Designing an antibody against a MoaD/ThiS family protein

The starting design is an antibody Fv that sits across strands of its target, a MoaD/ThiS family protein from a Candidatus Bathyarchaeota archaeon, and holds its C-terminal tail. All structures and outcomes here are computed, and none comes from an assay.

Target: MMKITIKFYGIAYDKTGNREWRQELDEKTTIKLLLEKIVTKYPALGELVYGRDKKMLDYLAISINNRDILGLNGFNTVLHDGDMVFIMPPIGGG

Starting design: VH: EVQLVQSGAEVKKPGESLNISCKASGYTFTDYLIAWVRQLPGKGLEWMGIIIPEDDFTRYSPSFQGQVTISADKSISTAYLQWRSLKASDSAVYYCARIDDDKSKMDLWGRGTLVTVSS VL: QSVLTQPPSVSGAPGQRVTISCAGSSSNVGAGSDFYWYQQLPGTAPKLLIYGNDKRPSGVPDRFSGSKSGTSASLAITGLQAEDEADYYCQSADSSLGANSVFGTGTKVTVL

The predicted pose of the binder on its target:
């Protein structure tokens, strides 16, 4: 089990009502699986994470330890113990 | 009045350290982000990075990662931009701007801090 | 690194319409992201002019309008006035580099 901290900013905070959510996850959990758990817990985020066709959107900026997942392995990026995942709208550009 | 007040102009030599400030007033500092933007003499605007003061979270443009440090002190509603060792190429105007967390727009700008680095 | 390309300058006579293009230099610049526009009068800080592609903050005249098409954006100024002489910058996120923000190269508007 890994200990992961998730933080929400902007509209992600507005939709969850929580600034921070701490989770224990199975080893080798990906961002994709984490997002599924987040939407299950906070259904109001579903419209920002998934399109009408149920495909994942790239609207929300998702960072692990100050690095955006698009500079890593995208939604397939594997989490590690102690990772801080930050979820926010695009900053300074939309 | 809602404003960002930046520290005054600086004249420095290469190798010196520098800390410039951006003090917020008239609004709740921790409800917004602060961005730093560089403008080289006669050039356009360059995004340097942001801080989310409530979470002490920073993100840098790749060009500025490792070159500067962005920080904030929530107790005095102030953001900072810091260099450990200035270069002549750091001579520029540095702006801070507030980012509205609802619409991600830079709706409030400081007047800028002129930094001149010369031998 | 991603660049938003703007014409270096545009000009028009008072009362005319000018447009400023903002084109992404890669397929991901501006893709899925909103565009913002800033006006910088000589010797002053930038001022937000357009957000969310086409929305004006309170106090910005309706002769300024923005639009987005694909990975590109445009700012139009109608009824051009002398006080519109300034530098104009577009801005968007670079989704290919982790929502890093980028400014356009800047456009000087000259009123003839």
């Amino acid at each position: 089990m890994m200990k992961i901290t998730i933080k929400f900013y902007g509209i992600a905070y507005d939709k969850t009502g929580n600034r921070e959510w701490r989770q224990e996850l199975d080893e080798k959990t990906t961002i994709k699986l984490l997002l599924e758990k987040i939407v299950t817990k906070y259904p109001a985020l579903g419209e920002l994470v998934y399109g009408r066709d149920k495909k994942m959107l790239d609207y929300l900026a998702i960072s692990i330890n100050n690095r955006d997942i698009l500079g890593l392995n995208g939604f397939n990026t594997v989490l590690h113990d102690g990772d801080m995942v930050f979820i926010m709208p695009p900053i300074g550009g939309g | 009045e809602v404003q960002l007040v930046q520290s005054g102009a600086e004249v420095k030599k290469p190798g010196e350290s520098l800390n410039i400030s951006c003090k917020a007033s008239g609004y709740t500092f921790t409800d917004y982000l602060i961005a730093w933007v560089r403008q080289l003499p006669g050039k356009g605007l360059e995004w340097m990075g942001i801080i989310i003061p409530e979470d002490d979270f920073t993100r840098y443009s790749p060009s500025f990662q490792g070159q500067v440090t962005i920080s904030a002190d929530k107790s005095i509603s102030t953001a900072y931009l810091q260099w450990r060792s200035l270069k002549a190429s750091d001579s520029a105007v540095y702006y801070c701007a507030r980012i509205d967390d609802d619409k991600s727009k830079m709706d409030l700008w400081g007047r800028g801090t002129l930094v001149t680095v010369s031998s | 690194q991603s660049v938003l390309t703007q014409p270096p300058s545009v000009s028009g006579a008072p009362g005319q319409r000018v447009t400023i293009s903002c084109a992404g230099s890669s397929s991901n610049v501006g893709a899925g992201s909103d565009f913002y526009w800033y006006q910088q009068l000589p010797g002053t800080a930038p001022k937000l002019l357009i957000y969310g592609n086409d929305k004006r903050p309170s106090g910005v005249p309706d002769r300024f309008s923005g639009s987005k098409s694909g990975t590109s954006a445009s700012l139009a100024i109608t009824g051009l006035q002398a006080e519109d002489e300034a530098d104009y910058y577009c801005q968007s996120a670079d989704s290919s580099l982790g929502a890093n923000s980028v400014f356009g190269t800047g456009t000087k508007v000259t009123v003839l």

Numbering runs sequentially along each chain. Residues marked heavy or light are the antibody's. CDR-H2 covers the strands, where heavy I52, D55 and F57 meet target K7, Y9, S63, F86 and M88. Heavy W47, I50 and I99 surround target I91 in the tail, while light A93 and D34 touch target P90 and G94. Each trial is compared with the parent sequence, the best design so far.

Trial 1. Problem: Should heavy D101E be considered a downgrade from the parent sequence? Solution: No, it is a predicted upgrade. In CDR-H3, aspartate only rests against target Y9. Glutamate keeps that contact, hydrogen-bonds to the backbone of target G10 and forms a salt bridge with target R19, probably because its extra methylene brings the charge within reach. The swap is carried forward.

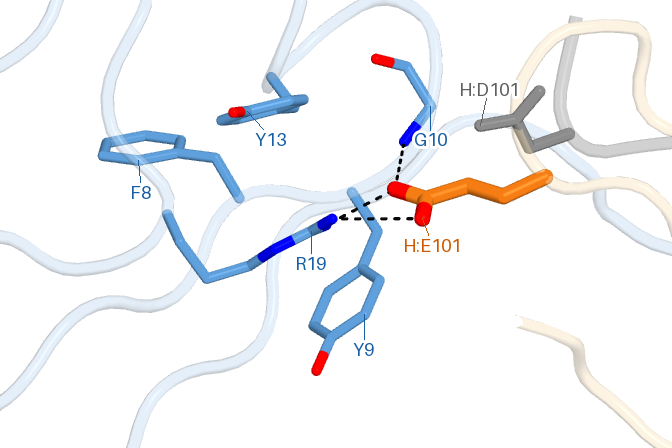
Heavy D101E near target Y9, G10 and R19, with the old side chain gray, the new one orange and target residues blue. Throughout, dashed lines are the polar contacts of just the one model drawn; the text follows the consensus of the predictions, so the two can differ.

Trial 2. Problem: Does heavy L33Y + light G32L lose or gain affinity? Solution: It gains predicted affinity. In CDR-H1, leucine touches only target I91, whereas the broader tyrosine also reaches target Y9 and M88. In CDR-L1, leucine settles against target Y59, which glycine hardly meets. Both plausibly bury more nonpolar surface, but the credit cannot be divided. Both are kept.

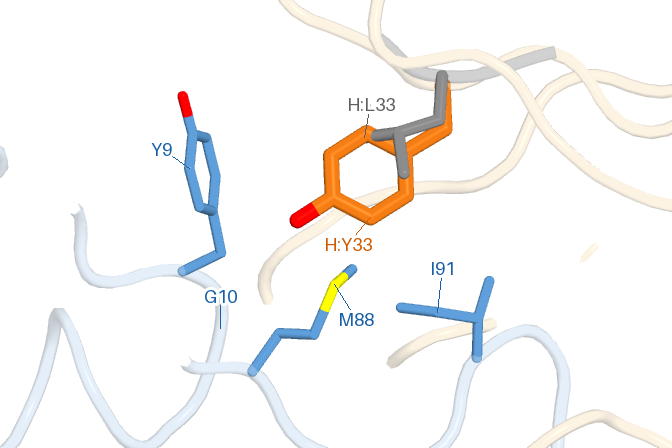
Heavy L33Y with target Y9, G10, M88 and I91.

Trial 3. Problem: Does heavy F57W improve complementarity with the target? Solution: No, predicted binding worsens. Tryptophan keeps phenylalanine's contacts with target S63, N66, F86 and M88 and adds a hydrogen bond to S63, but heavy E101 slips off target Y9. The bigger ring may disturb the fit, though the contacts offer no clear explanation.

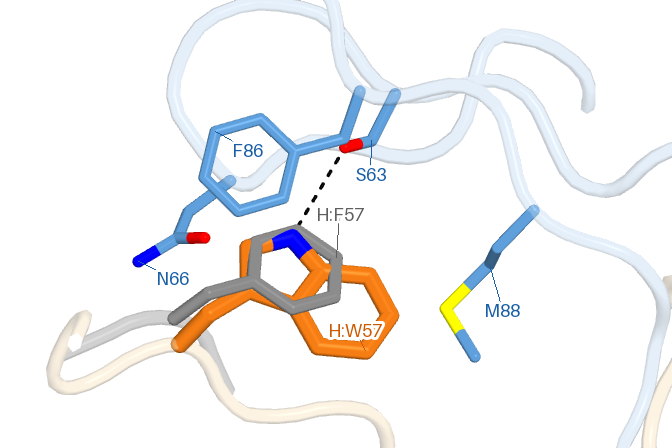
Heavy F57W with target S63, N66, F86 and M88.

Trial 4. Problem: I need a binder at least as good as the parent sequence. Does heavy E101Q clear that bar? Solution: No, it is predicted to fall far short. Glutamine loses the salt bridge to target R19, the hydrogen bond to target G10 and the contact with target Y9. Since it is about glutamate's size, the negative charge appears to matter as well as the reach.

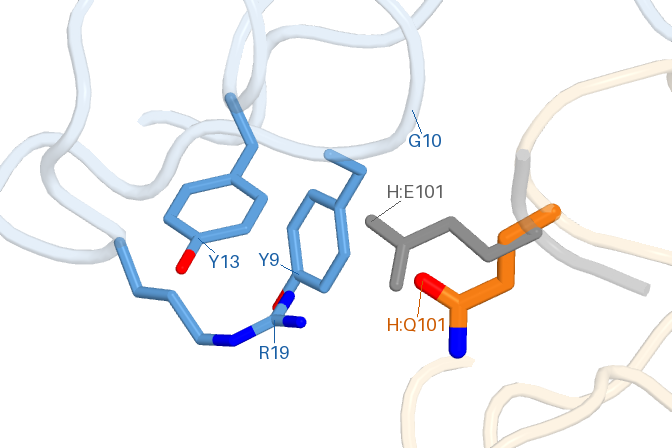
Heavy E101Q with target Y9, G10, Y13 and R19.

Trial 5. Problem: If light Y36N were made, would binding suffer? Solution: Yes, modelled binding would suffer. This CDR-L1 tyrosine lies against target G92, which the shorter asparagine only grazes. Heavy E101 also loses its hold on target Y9 and G10. A flat ring likely suits a glycine-rich tail, which offers little besides backbone.

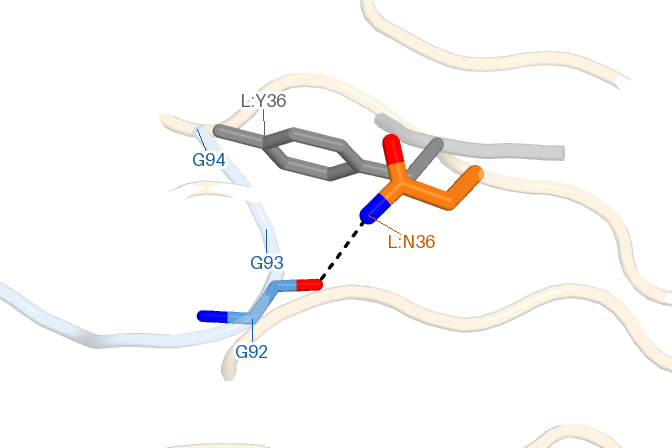
Light Y36N with target G92, G93 and G94.

Trial 6. Problem: Suppose someone swapped in light S101R. Would that be an upgrade? Solution: No, it is a large predicted downgrade. This CDR-L3 serine nestles against target I91 and hydrogen-bonds to its backbone. Arginine keeps the bond but loses the close fit, suggesting that a long, charged side chain is hard to accommodate here.

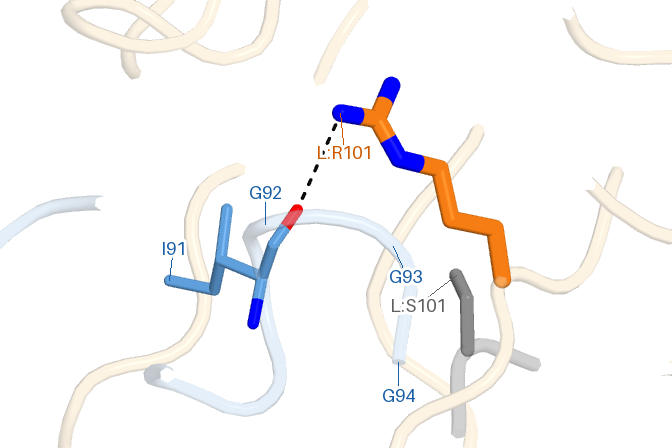
Light S101R with target I91, G92, G93 and G94.

Trial 7. Problem: Should heavy I52Y be considered a downgrade? Solution: Yes, a predicted downgrade. Isoleucine now touches target Y9 and M88, while tyrosine keeps only Y9. Nearby, heavy D55 leaves target F86, and heavy F57 leaves target S63 and N66. The ring may keep CDR-H2 from seating closely on the strands.

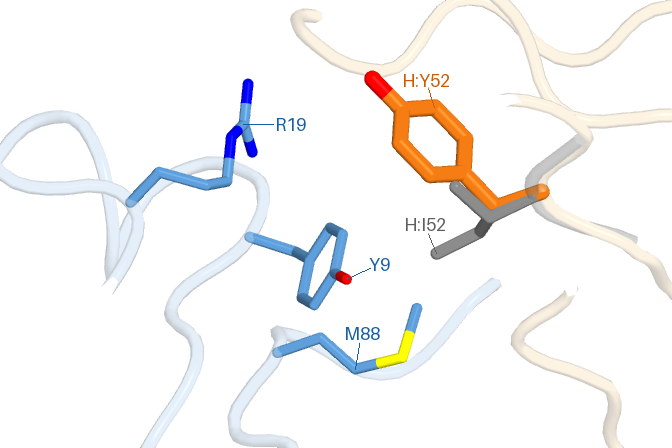
Heavy I52Y with target Y9, R19 and M88.

Trial 8. Problem: Does light L32G + light S101A lose or gain affinity? Solution: Neither, as predicted affinity stays about level. Glycine gives up the contact with target Y59. Alanine still touches target I91 but loses the hydrogen bond to its backbone. Both interactions may be dispensable, although the paired swaps hide their separate effects. The parent sequence stays.

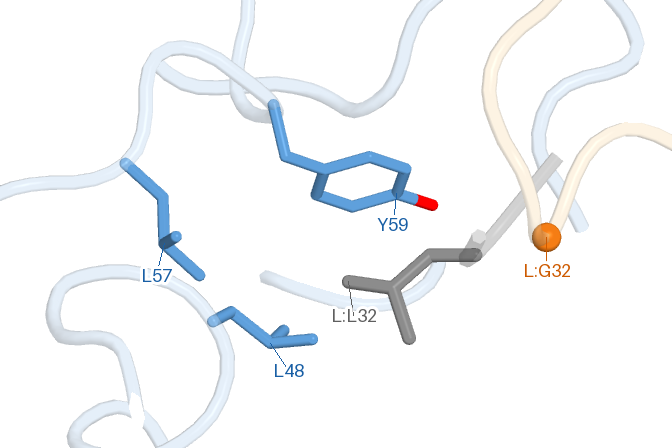
Light L32G with target L48, L57 and Y59.

Trial 9. Problem: Does heavy S104H improve complementarity? Solution: Yes, predicted binding improves. At this stage the CDR-H3 serine only brushes target G92 and G93. Histidine leans on target I91 and hydrogen-bonds to the backbone of G92. Its polar ring seems well suited to a stretch offering both a nonpolar side chain and exposed backbone. It joins the parent sequence.

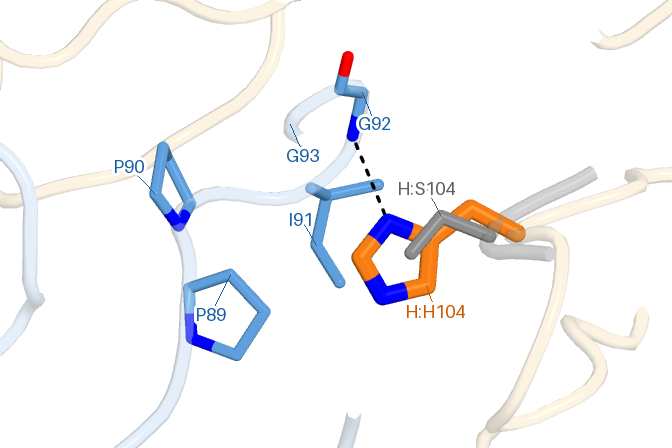
Heavy S104H with target P89, P90, I91, G92 and G93.

Trial 10. Problem: Is heavy I52T at least as good as the parent sequence? Solution: No, it falls short in the prediction. Threonine is branched like isoleucine but smaller and more polar, and it keeps target Y9 while losing target M88. Tyrosine loses the same contact, so this spot appears to favor a medium-sized nonpolar residue that spans both.

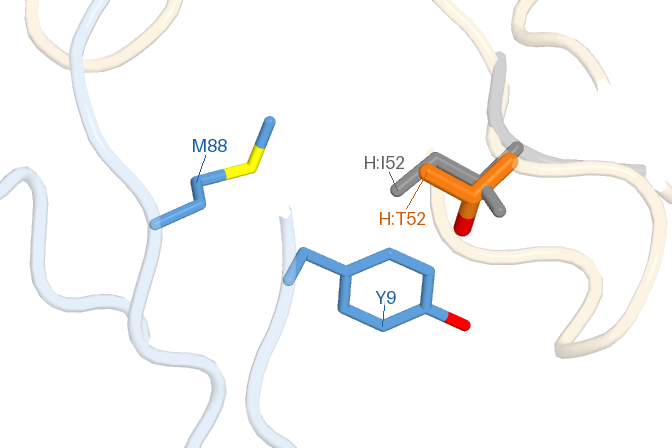
Heavy I52T with target Y9 and M88.

Trial 11. Problem: If light Y36D were made, would binding suffer? Solution: Yes, predicted binding would suffer badly. Like asparagine, aspartate scarcely reaches target G92. Heavy H104 gains backbone hydrogen bonds to the tail, but heavy Y33 and I52 both lose target M88. Placing a charge where the ring was may explain why the drop is larger than with asparagine.

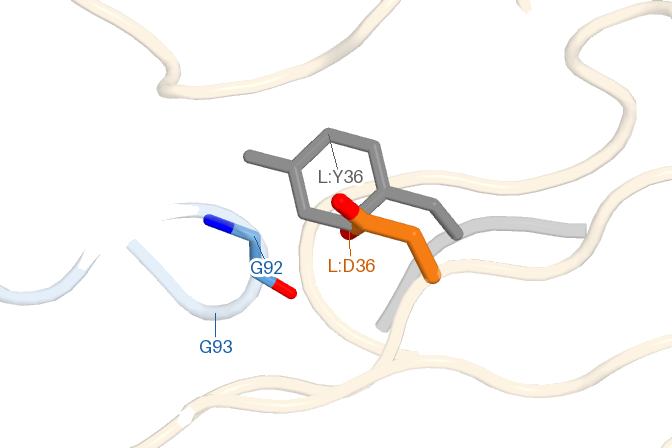
Light Y36D with target G92 and G93.

Trial 12. Problem: Suppose someone swapped in light A93Y. Would that be an upgrade? Solution: No, the computed result is a steep downgrade. This CDR-L3 alanine fits against target P90 and G92, and tyrosine retains only P90. Backbone hydrogen bonds from light L32 to target G94 and from light A99 to target I91 also disappear. The bulky ring probably displaces the tail.

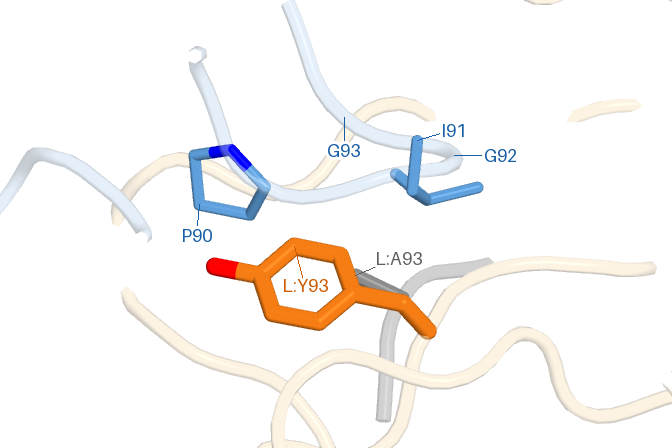
Light A93Y with target P90, I91, G92 and G93, the old binder laid onto the new pose.

Trial 13. Problem: Should light D34Y be considered a downgrade? Solution: No, it is predicted to be essentially a lateral move. Both residues bond to target G92 backbone to backbone, which may explain this CDR-L1 position's tolerance. Tyrosine's added contacts with target G93 and G94 bring no evident benefit, and the swap is not kept.

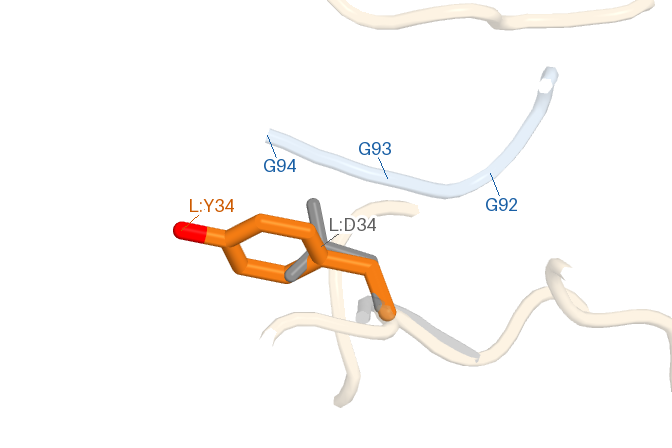
Light D34Y with target G92, G93 and G94.

Trial 14. Problem: Does heavy F57M + heavy E101I lose or gain affinity? Solution: It loses a great deal of predicted affinity. Methionine keeps target F86 and M88 but lets go of target S63 and N66. Isoleucine can form neither the salt bridge to target R19 nor the side-chain hydrogen bond to target G10. That echoes heavy E101Q, but methionine's share of the loss is unknown.

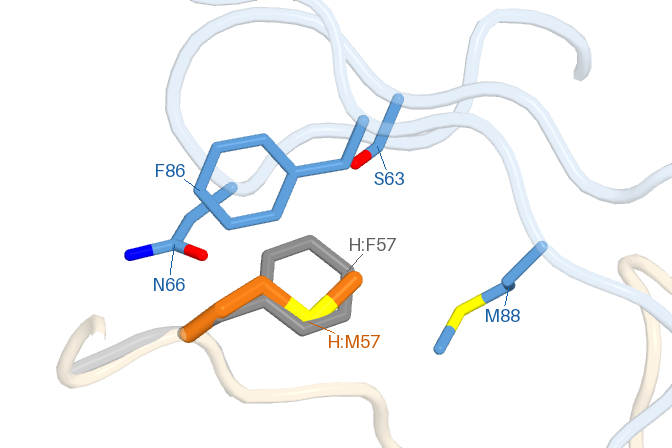
Heavy F57M with target S63, N66, F86 and M88.

Trial 15. Problem: Does heavy R59E improve complementarity? Solution: Yes, predicted binding improves. This CDR-H2 arginine hydrogen-bonds to target S63 and the backbone of target N66, and lies along target N66, R67 and D68. Glutamate keeps the S63 bond and the D68 contact, now with like charges close together. Heavy D55 gains contact with target K7, while heavy E101 leaves target Y9. These changes do not readily explain the gain. The swap is kept.

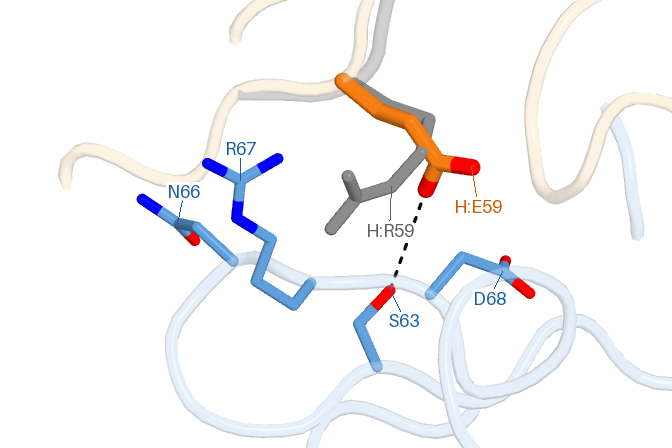
Heavy R59E with target S63, N66, R67 and D68.

The best design carries heavy L33Y + R59E + D101E + S104H and light G32L. It is predicted to bind far better than the start, and its interface is modelled with confidence.

Final design: VH: EVQLVQSGAEVKKPGESLNISCKASGYTFTDYYIAWVRQLPGKGLEWMGIIIPEDDFTEYSPSFQGQVTISADKSISTAYLQWRSLKASDSAVYYCARIDEDKHKMDLWGRGTLVTVSS VL: QSVLTQPPSVSGAPGQRVTISCAGSSSNVGALSDFYWYQQLPGTAPKLLIYGNDKRPSGVPDRFSGSKSGTSASLAITGLQAEDEADYYCQSADSSLGANSVFGTGTKVTVL

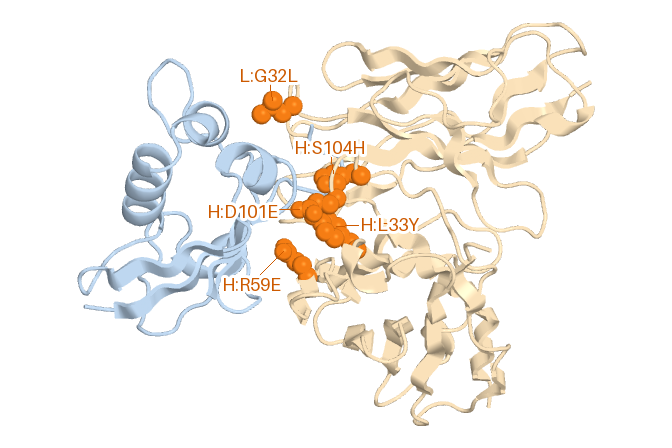
The final complex, with the target pale blue, the binder pale orange and side chains that differ from the start as orange spheres.

So what does this target want? The predictions favor a long acidic side chain at heavy 101, reaching target G10 and R19. Over the strands, they favor isoleucine at heavy 52 and phenylalanine at heavy 57, with tyrosine at heavy 33 alongside, though that was only tested in a pair. Glutamate is preferred to arginine at heavy 59, for unclear reasons. Around the tail, they favor histidine at heavy 104, an aromatic ring at light 36 and small residues at light 93 and 101, while light 34 is more forgiving.

The predictions argue against neutralizing heavy 101, enlarging heavy 57, moving to a bulkier or more polar residue at heavy 52, shrinking light 36 or crowding the tail from CDR-L3.